The binder covers a patch of the large ribosomal subunit protein eL30 from Euryarchaeota where a strand runs into the start of a helix, beside a long loop bearing a proline and a phenylalanine. The surface mixes hydrophobic side chains, exposed backbone and positive charges. The binder is a 90-residue miniprotein that meets it mainly with its third and fourth helices.

Target sequence: MVDVASLIRKAVETGEVILGSERTIKGLKNGKIKMVIVSNNCPNEVKEDIRHYCSISGAKFREFNGDNHRLGAACGKPFAVSVLGIVNPGESKILEEEVEMG

Starting binder sequence: GLSKKEILAILLKNAAKKAIKKVKKEFGEKLVEEVKDEVEKIVSPETLDQDTDAMVEGGNLEKHSEEEIEKMMEDHLVEEIRKVVEKHLQ

Here is the predicted structure of the unmutated complex.
Amino acid sequence: MVDVASLIRKAVETGEVILGSERTIKGLKNGKIKMVIVSNNCPNEVKEDIRHYCSISGAKFREFNGDNHRLGAACGKPFAVSVLGIVNPGESKILEEEVEMG
Amino acid sequence: GLSKKEILAILLKNAAKKAIKKVKKEFGEKLVEEVKDEVEKIVSPETLDQDTDAMVEGGNLEKHSEEEIEKMMEDHLVEEIRKVVEKHLQ
Repeated sequence: MVDVASLIRKAVETGEVILGSERTIKGLKNGKIKMVIVSNNCPNEVKEDIRHYCSISGAKFREFNGDNHRLGAACGKPFAVSVLGIVNPGESKILEEEVEMG
Repeated sequence: GLSKKEILAILLKNAAKKAIKKVKKEFGEKLVEEVKDEVEKIVSPETLDQDTDAMVEGGNLEKHSEEEIEKMMEDHLVEEIRKVVEKHLQ
């Protein structure tokens, strides 16, 4: 079973991924985002905004089974990331329904 | 006073400059020049601006000192650039 963090890393390396809630929401409004992933410690207000825009745009919404430090590391960043938006998964299978967050 | 975004933007620019200088010392200026397009993608204004925004939202200034952040980013960027140079040599 392939680790979810490695699928995220593959999407970052081979596709197009947006980091941060503000930039992700802008992408959702433009219909560019296929999936949003949030850390398990993402503030509820941000998470609710993301869910709202995902429902309108048709993007998938997933919660990562880890805090923002672990999500940042999955993205190949040394800093915490609470929200990411996948524009293009590239070679990653992250969009497939059988992928478990976590 | 400077905003959190302005502070982080300065720290990341400083980190990028230091990272490039370190890799040039390690491998020589000519070799780094041969991969300059790849290096520019790693330290592009667009990439650093996105990283800055994400770091503000992630609460990084609340968890770490400015010195820690700059060093953390410098070390990260050195490693990313080193990977590009080493791949070029293979």

All structures and outcomes here are computed rather than measured, and each comparison rates the predicted interface. Every trial makes one substitution in the incumbent, the best design up to that point.

Trial 1, Asp53Leu in the binder's third helix, is strongly disfavored by the calculation. Asp53 forms a salt bridge with the target's Arg23, and with leucine there the complex cannot be modelled reliably. Leucine offers an arginine no countercharge, so losing the bridge is a plausible cause, though there is no trustworthy pose in which to check it. The starting design remains the incumbent.

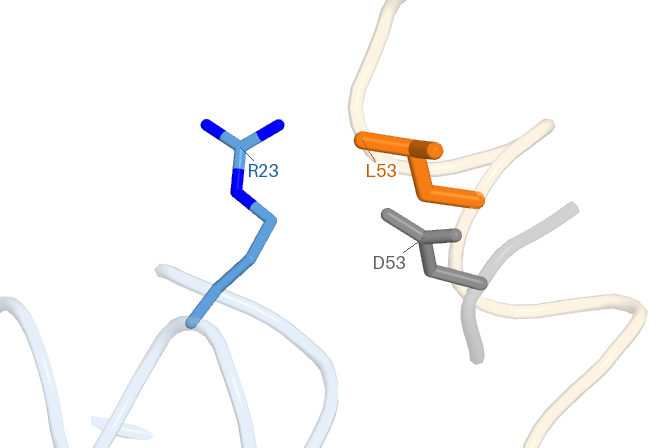
Asp53Leu beside the target's Arg23, with the old side chain in gray, the new one in orange and target residues in blue. In every panel, a dashed line is a polar contact in that particular model; the text follows the consensus of the predictions, so the two can differ.

Trial 2 makes Met73Ile in the fourth helix, and the calculation favors it. Methionine rests against the target's Pro78 and Phe79, whereas the shorter, branched isoleucine only grazes them. Nearby, the binder's His76 gains a hydrogen bond to the backbone of the target's Gly76. A small resettling of the helix may be responsible, since the contacts of residue 73 itself do not explain the gain. Ile73 is carried forward.

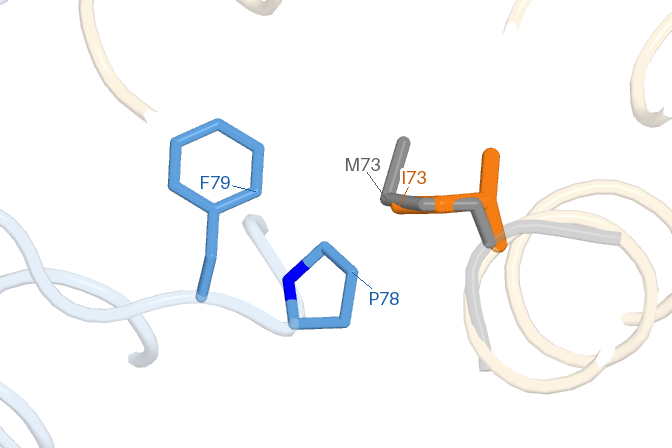
Met73Ile with the target's Pro78 and Phe79.

In trial 3, Glu57Tyr in the third helix is heavily disfavored. Glu57 lies against the target's Gly20 and hydrogen bonds to Ser21 and to the backbone of Ser21 and Glu22. These residues open a helix, where free backbone NH groups suit a carboxylate, and that probably outweighs the like charge of Glu22. Tyrosine yields no dependable pose, presumably because a bulky, neutral ring cannot cap the helix in the same way. Glu57 stays.

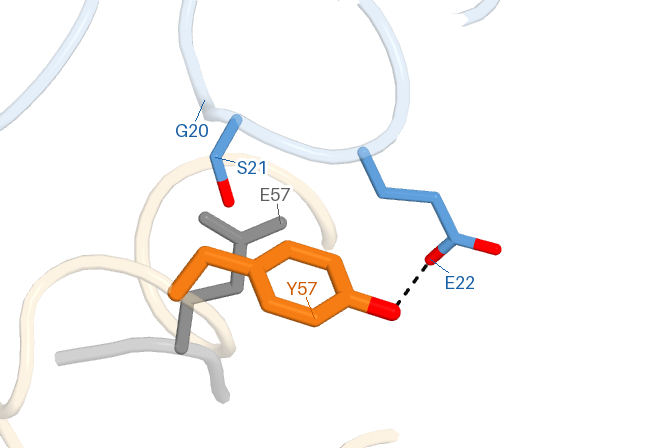
Glu57Tyr with the target's Gly20, Ser21 and Glu22.

Trial 4 tries Gly58Glu, one residue along, which is favored by a wide margin. Glycine has no lasting contact with the target. Glutamate reaches across the target's Ala80 and Val81 and hydrogen bonds to Asn68, to Ser82 and to the backbone of Ser82. Its methylene groups appear to supply packing while its carboxylate engages a polar site that glycine leaves unused. This design becomes the incumbent.

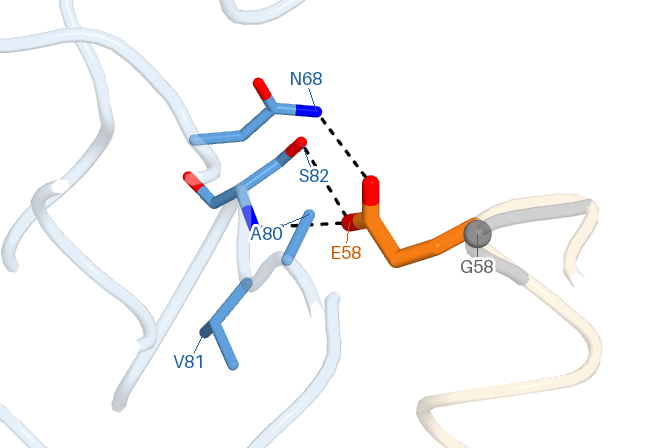
Gly58Glu with the target's Asn68, Ala80, Val81 and Ser82.

Trial 5, Glu80His in the fourth helix, leaves the calculation essentially unchanged. The binder's Glu80 has a salt bridge to the target's Arg9, while histidine finds no stable partner. The binder's Lys5 also ceases to sit near the like charge of the target's Arg23. Either the bridge is worth little, as exposed ones often are, or the two changes offset each other. The incumbent keeps Glu80.

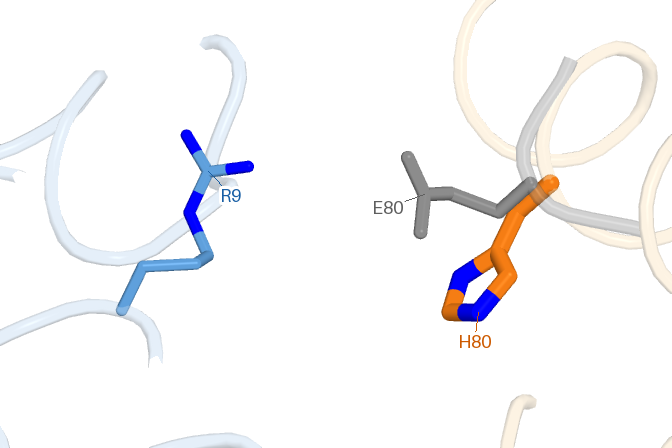
Glu80His with the target's Arg9.

For trial 6 the substitution is Glu58Ile, and the calculation strongly disfavors it. Isoleucine still touches the target's Ala80, but the contact with Val81 and the hydrogen bonds to Asn68 and Ser82 are gone. The binder's Lys5 again moves clear of the target's Arg23, without rescuing the design. A hydrocarbon side chain seems unable to replace the polar tip of Glu58, which is retained.

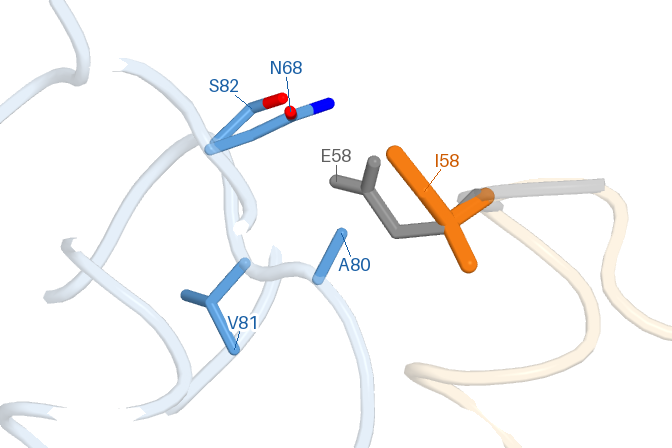
Glu58Ile with the target's Asn68, Ala80, Val81 and Ser82.

Trial 7 reverses an earlier substitution with Ile73Met and is neither favored nor disfavored. Methionine regains its fuller contact with the target's Pro78 and Phe79, while the binder's His76 loses its hydrogen bond to the Gly76 backbone. This looks like an even trade. With Glu58 present, the advantage of isoleucine seen in trial 2 does not recur, so it may depend on context. Ile73 remains in the incumbent.

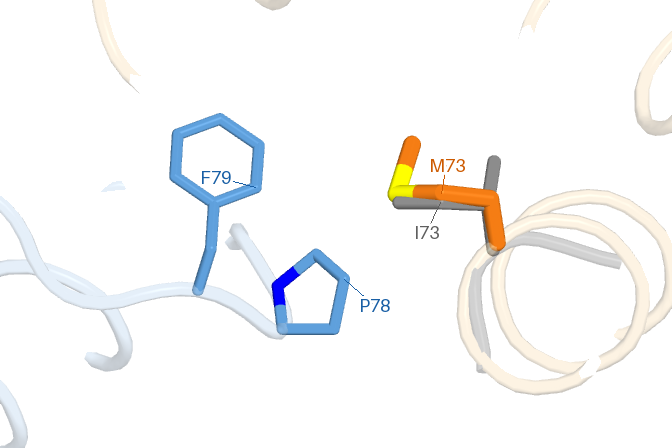
Ile73Met with the target's Pro78 and Phe79.

Trial 8, Glu58Tyr, is sharply disfavored. Tyrosine lies against the target's Ala80 and His69 and hydrogen bonds to the latter, and the binder's His76 picks up a contact with the target's Lys77. However, glutamate's bonds to Asn68 and Ser82 and its contact with Val81 disappear. The site apparently rewards those particular partners, and a hydrogen bond to a neighbor does not compensate. Glu58 is kept.

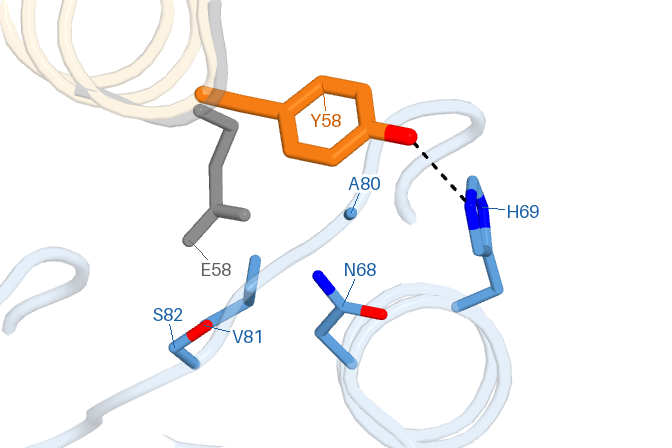
Glu58Tyr with the target's Asn68, His69, Ala80, Val81 and Ser82.

In trial 9 the calculation disfavors Ile73Glu. Isoleucine brushes the target's Pro78 and Phe79, and glutamate brushes only Pro78. Since isoleucine and methionine both serve here, the likely problem is a charge placed beside nonpolar rings with no partner to repay its loss of water. The incumbent is unchanged.

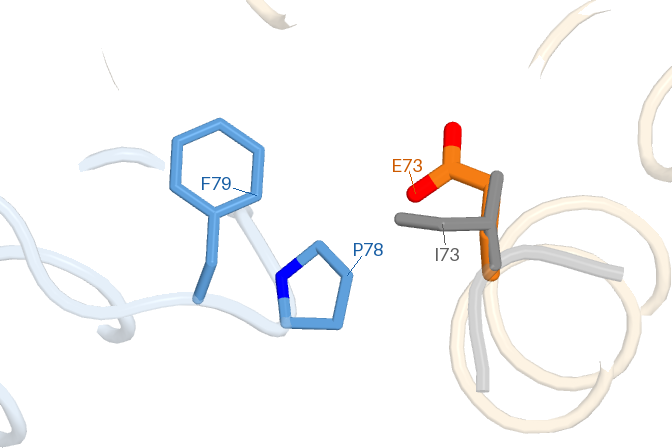
Ile73Glu with the target's Pro78 and Phe79.

Trial 10 introduces Ala54Asp in the third helix and is strongly disfavored. Alanine sits against the target's Phe79, and with aspartate no credible complex is predicted. The position faces hydrophobic surface between acidic binder neighbors, so a further carboxylate would probably be both poorly solvated and repelled. The substitution is dropped.

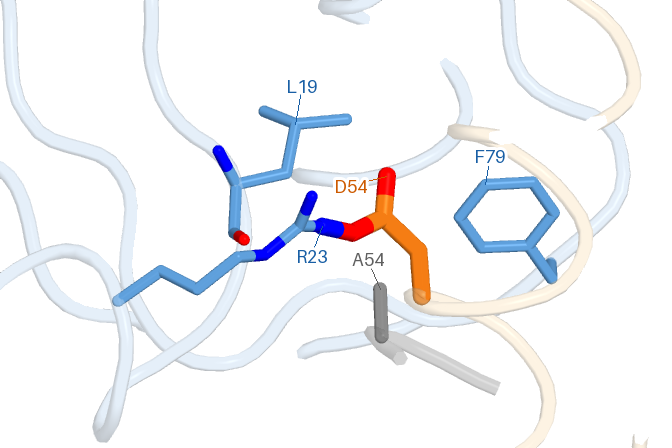
Ala54Asp with the target's Leu19, Arg23 and Phe79.

Gln50Val, the third-helix substitution of trial 11, is disfavored by the calculation. Glutamine lies along the target's Ile18, Leu19 and Arg23 and hydrogen bonds to the Leu19 backbone. Valine keeps contact with Leu19 and Arg23 but loses Ile18 and the hydrogen bond, and the binder's Ala54 shifts from Phe79 to Leu19. A short, branched residue may fit this stretch less well than a long, flexible one, although the individual losses cannot be separated. Gln50 stays.

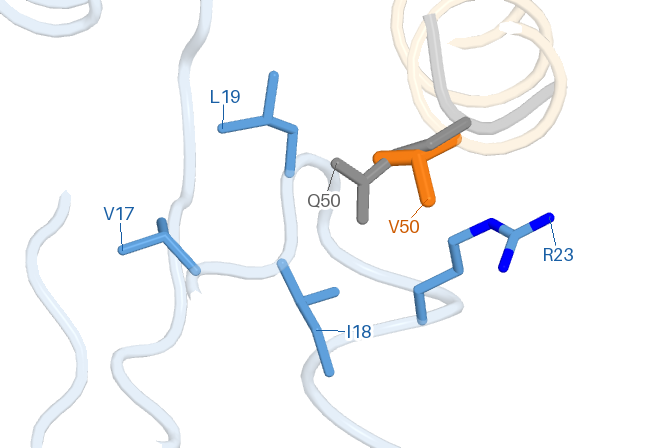
Gln50Val with the target's Val17, Ile18, Leu19 and Arg23.

Trial 12 places His76Met in the binder's fourth helix, and this is disfavored. Histidine contacts the target's Pro78 and hydrogen bonds to the backbone of its Gly76. Methionine touches Lys77 and Pro78, and the binder's Ile73 settles more closely on Pro78 and Phe79, but the hydrogen bond is lost. Added packing seems not to replace a polar ring here, though trial 7 shows that the bond alone need not decide the outcome. His76 is retained.

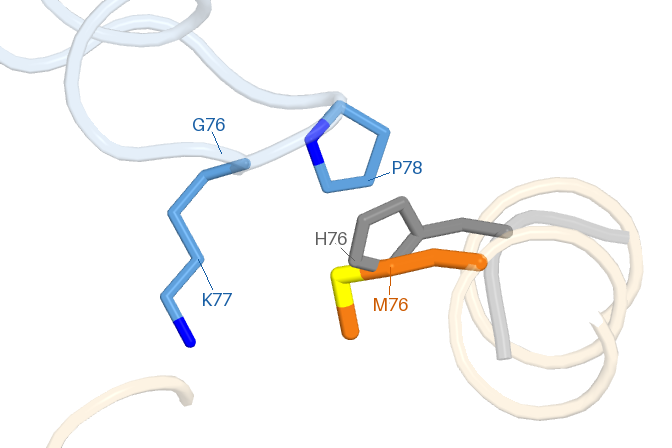
The binder's His76Met with the target's Gly76, Lys77 and Pro78.

The calculation favors Ala54Val in trial 13. Alanine reaches only the target's Phe79, while valine contacts Leu19, Phe79 and Val81. The binder's Glu58 also closes on Ser82, its Ile73 settles on Phe79, and its Lys5 is no longer near Arg23. Valine's extra methyl groups probably fill a hydrophobic hollow between the target's strand and loop, a reading consistent with the result for aspartate. Val54 joins the incumbent.

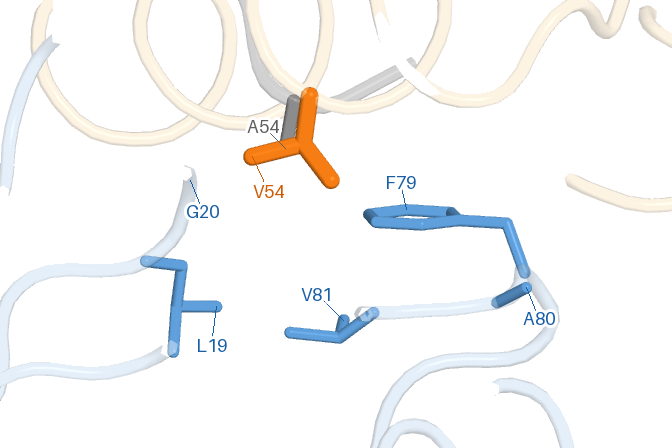
Ala54Val with the target's Leu19, Gly20, Phe79, Ala80 and Val81.

Trial 14, Asp51Trp in the third helix, makes no appreciable difference to the calculation. Both residues lie against the target's Lys77 and Phe79, but only aspartate forms a salt bridge with Lys77. With tryptophan, the binder's Val54 also loses Val81, and its His76 loses the bond to the Gly76 backbone. The broad indole ring may make up for these losses through its own packing. The incumbent keeps Asp51.

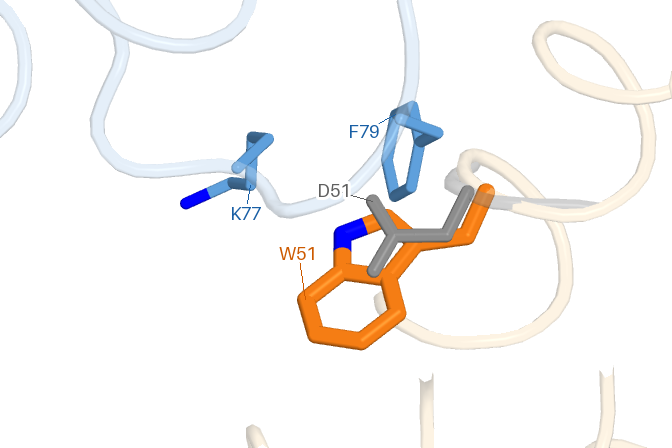
Asp51Trp with the target's Lys77 and Phe79.

Trial 15 shortens a side chain with Glu58Asp, which is heavily disfavored. Aspartate keeps the contacts with the target's Ala80 and Ser82, including the hydrogen bonds to Ser82, but no longer reaches Asn68 or Val81. The binder's Asn60 gains contacts with Phe79 and Ala80 and a bond to the Ala80 backbone, while its Asp49 loses a salt bridge to Arg23. This suggests that the binder shifts to accommodate the shorter residue, and that the charge needs glutamate's reach. Glu58 stays.

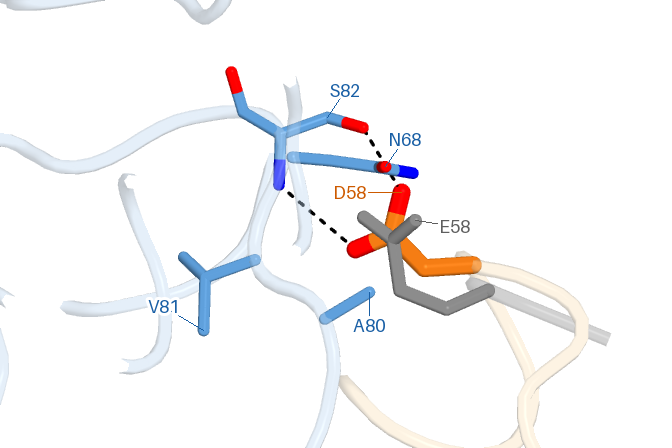
Glu58Asp with the target's Asn68, Ala80, Val81 and Ser82.

In trial 16, Gln50Lys comes out about level with the incumbent. Lysine keeps contact with the target's Arg23 but gives up Leu19 and the hydrogen bond to its backbone. The binder's Val54 loses Val81, and its Ile73 loses Phe79. The contacts do not explain why this costs so little, but they argue against that hydrogen bond as the sole reason valine is disfavored here. Gln50 is kept.

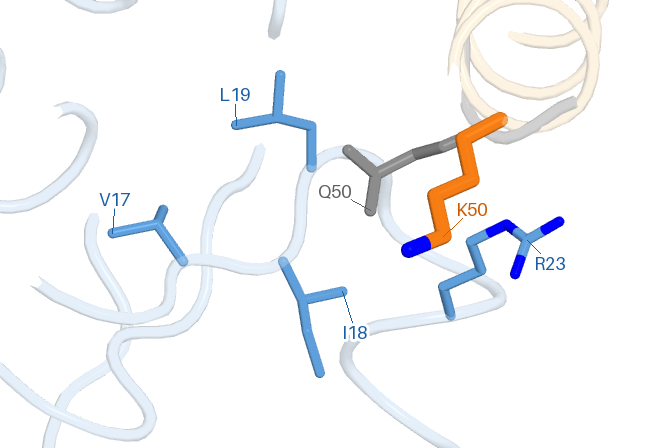
Gln50Lys with the target's Val17, Ile18, Leu19 and Arg23.

Trial 17 tests Glu58Met, and the calculation disfavors it by a large margin. Methionine holds no lasting contact with the target, so glutamate's whole network with Asn68, Ala80, Val81 and Ser82 is lost. The binder's Val54 also leaves Val81, and its Glu57 draws away from Glu22, losing the backbone bond there. Length without a carboxylate appears insufficient to seat this part of the helix. The incumbent stands.

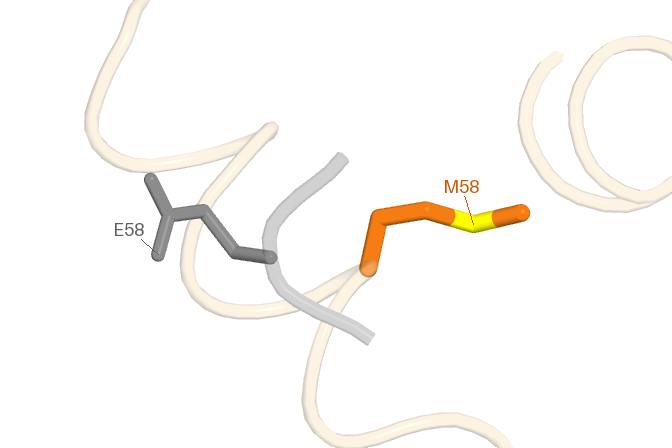
Glu58Met with the old binder laid onto the new pose and no target residue close enough to be drawn.

Trial 18, Glu57Asp, is strongly disfavored. Aspartate loses the contacts with the target's Gly20 and Ser21 and the hydrogen bonds to Ser21 and Glu22, yet remains near the negative charge of Glu22. One methylene shorter, it apparently bears the repulsion without reaching the start of the helix. Glu57 is retained.

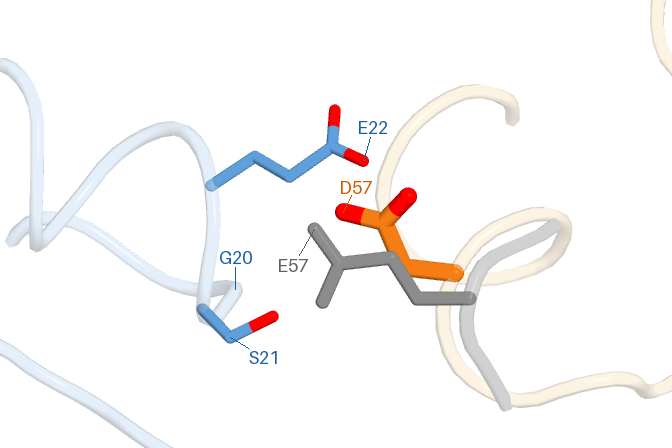
Glu57Asp with the target's Gly20, Ser21 and Glu22.

The best design overall is the one from trial 13, carrying Ala54Val, Gly58Glu and Met73Ile. The calculation strongly favors it over the start and predicts its interface with confidence.

Final binder sequence: GLSKKEILAILLKNAAKKAIKKVKKEFGEKLVEEVKDEVEKIVSPETLDQDTDVMVEEGNLEKHSEEEIEKMIEDHLVEEIRKVVEKHLQ

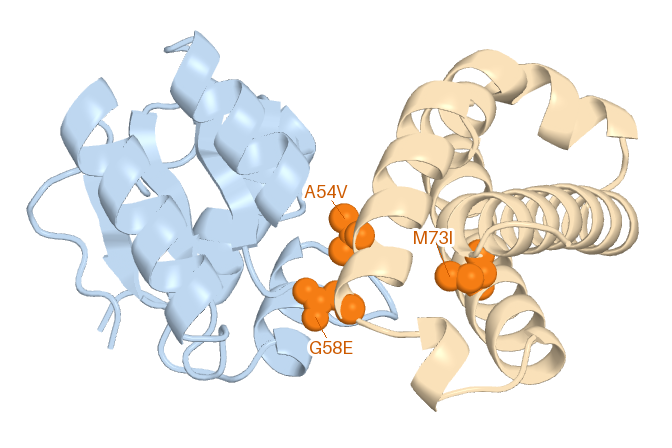
The whole final complex, with the target in pale blue, the binder in pale orange and the side chains that differ from the start as orange spheres.

Against this target, the predictions favor a third helix anchored by adjacent glutamates. Glu57 caps the target helix at Ser21 and Glu22, and Glu58 crosses Ala80 and Val81 to bond with Asn68 and Ser82. Both seem to need the carboxylate and the full length, since aspartate and every uncharged alternative tried are strongly disfavored. Binder position 54 wants a compact hydrophobic residue, with valine the best tried, against the target's Leu19, Phe79 and Val81. Asp53 is best kept facing the target's Arg23, which the binder's Asp49 also engages.

Around this core, the predictions favor isoleucine or methionine at binder position 73, beside the target's Pro78 and Phe79, and histidine over methionine at position 76. Position 50 accepts the long, polar glutamine or lysine. The salt bridges from binder positions 51 and 80 appear replaceable, at least by tryptophan and histidine respectively. The substitutions to avoid are those that put an acid against the hydrophobic patch at 54 or 73, place valine at 50, remove the charge at 53, or shorten or neutralize the glutamates at 57 and 58.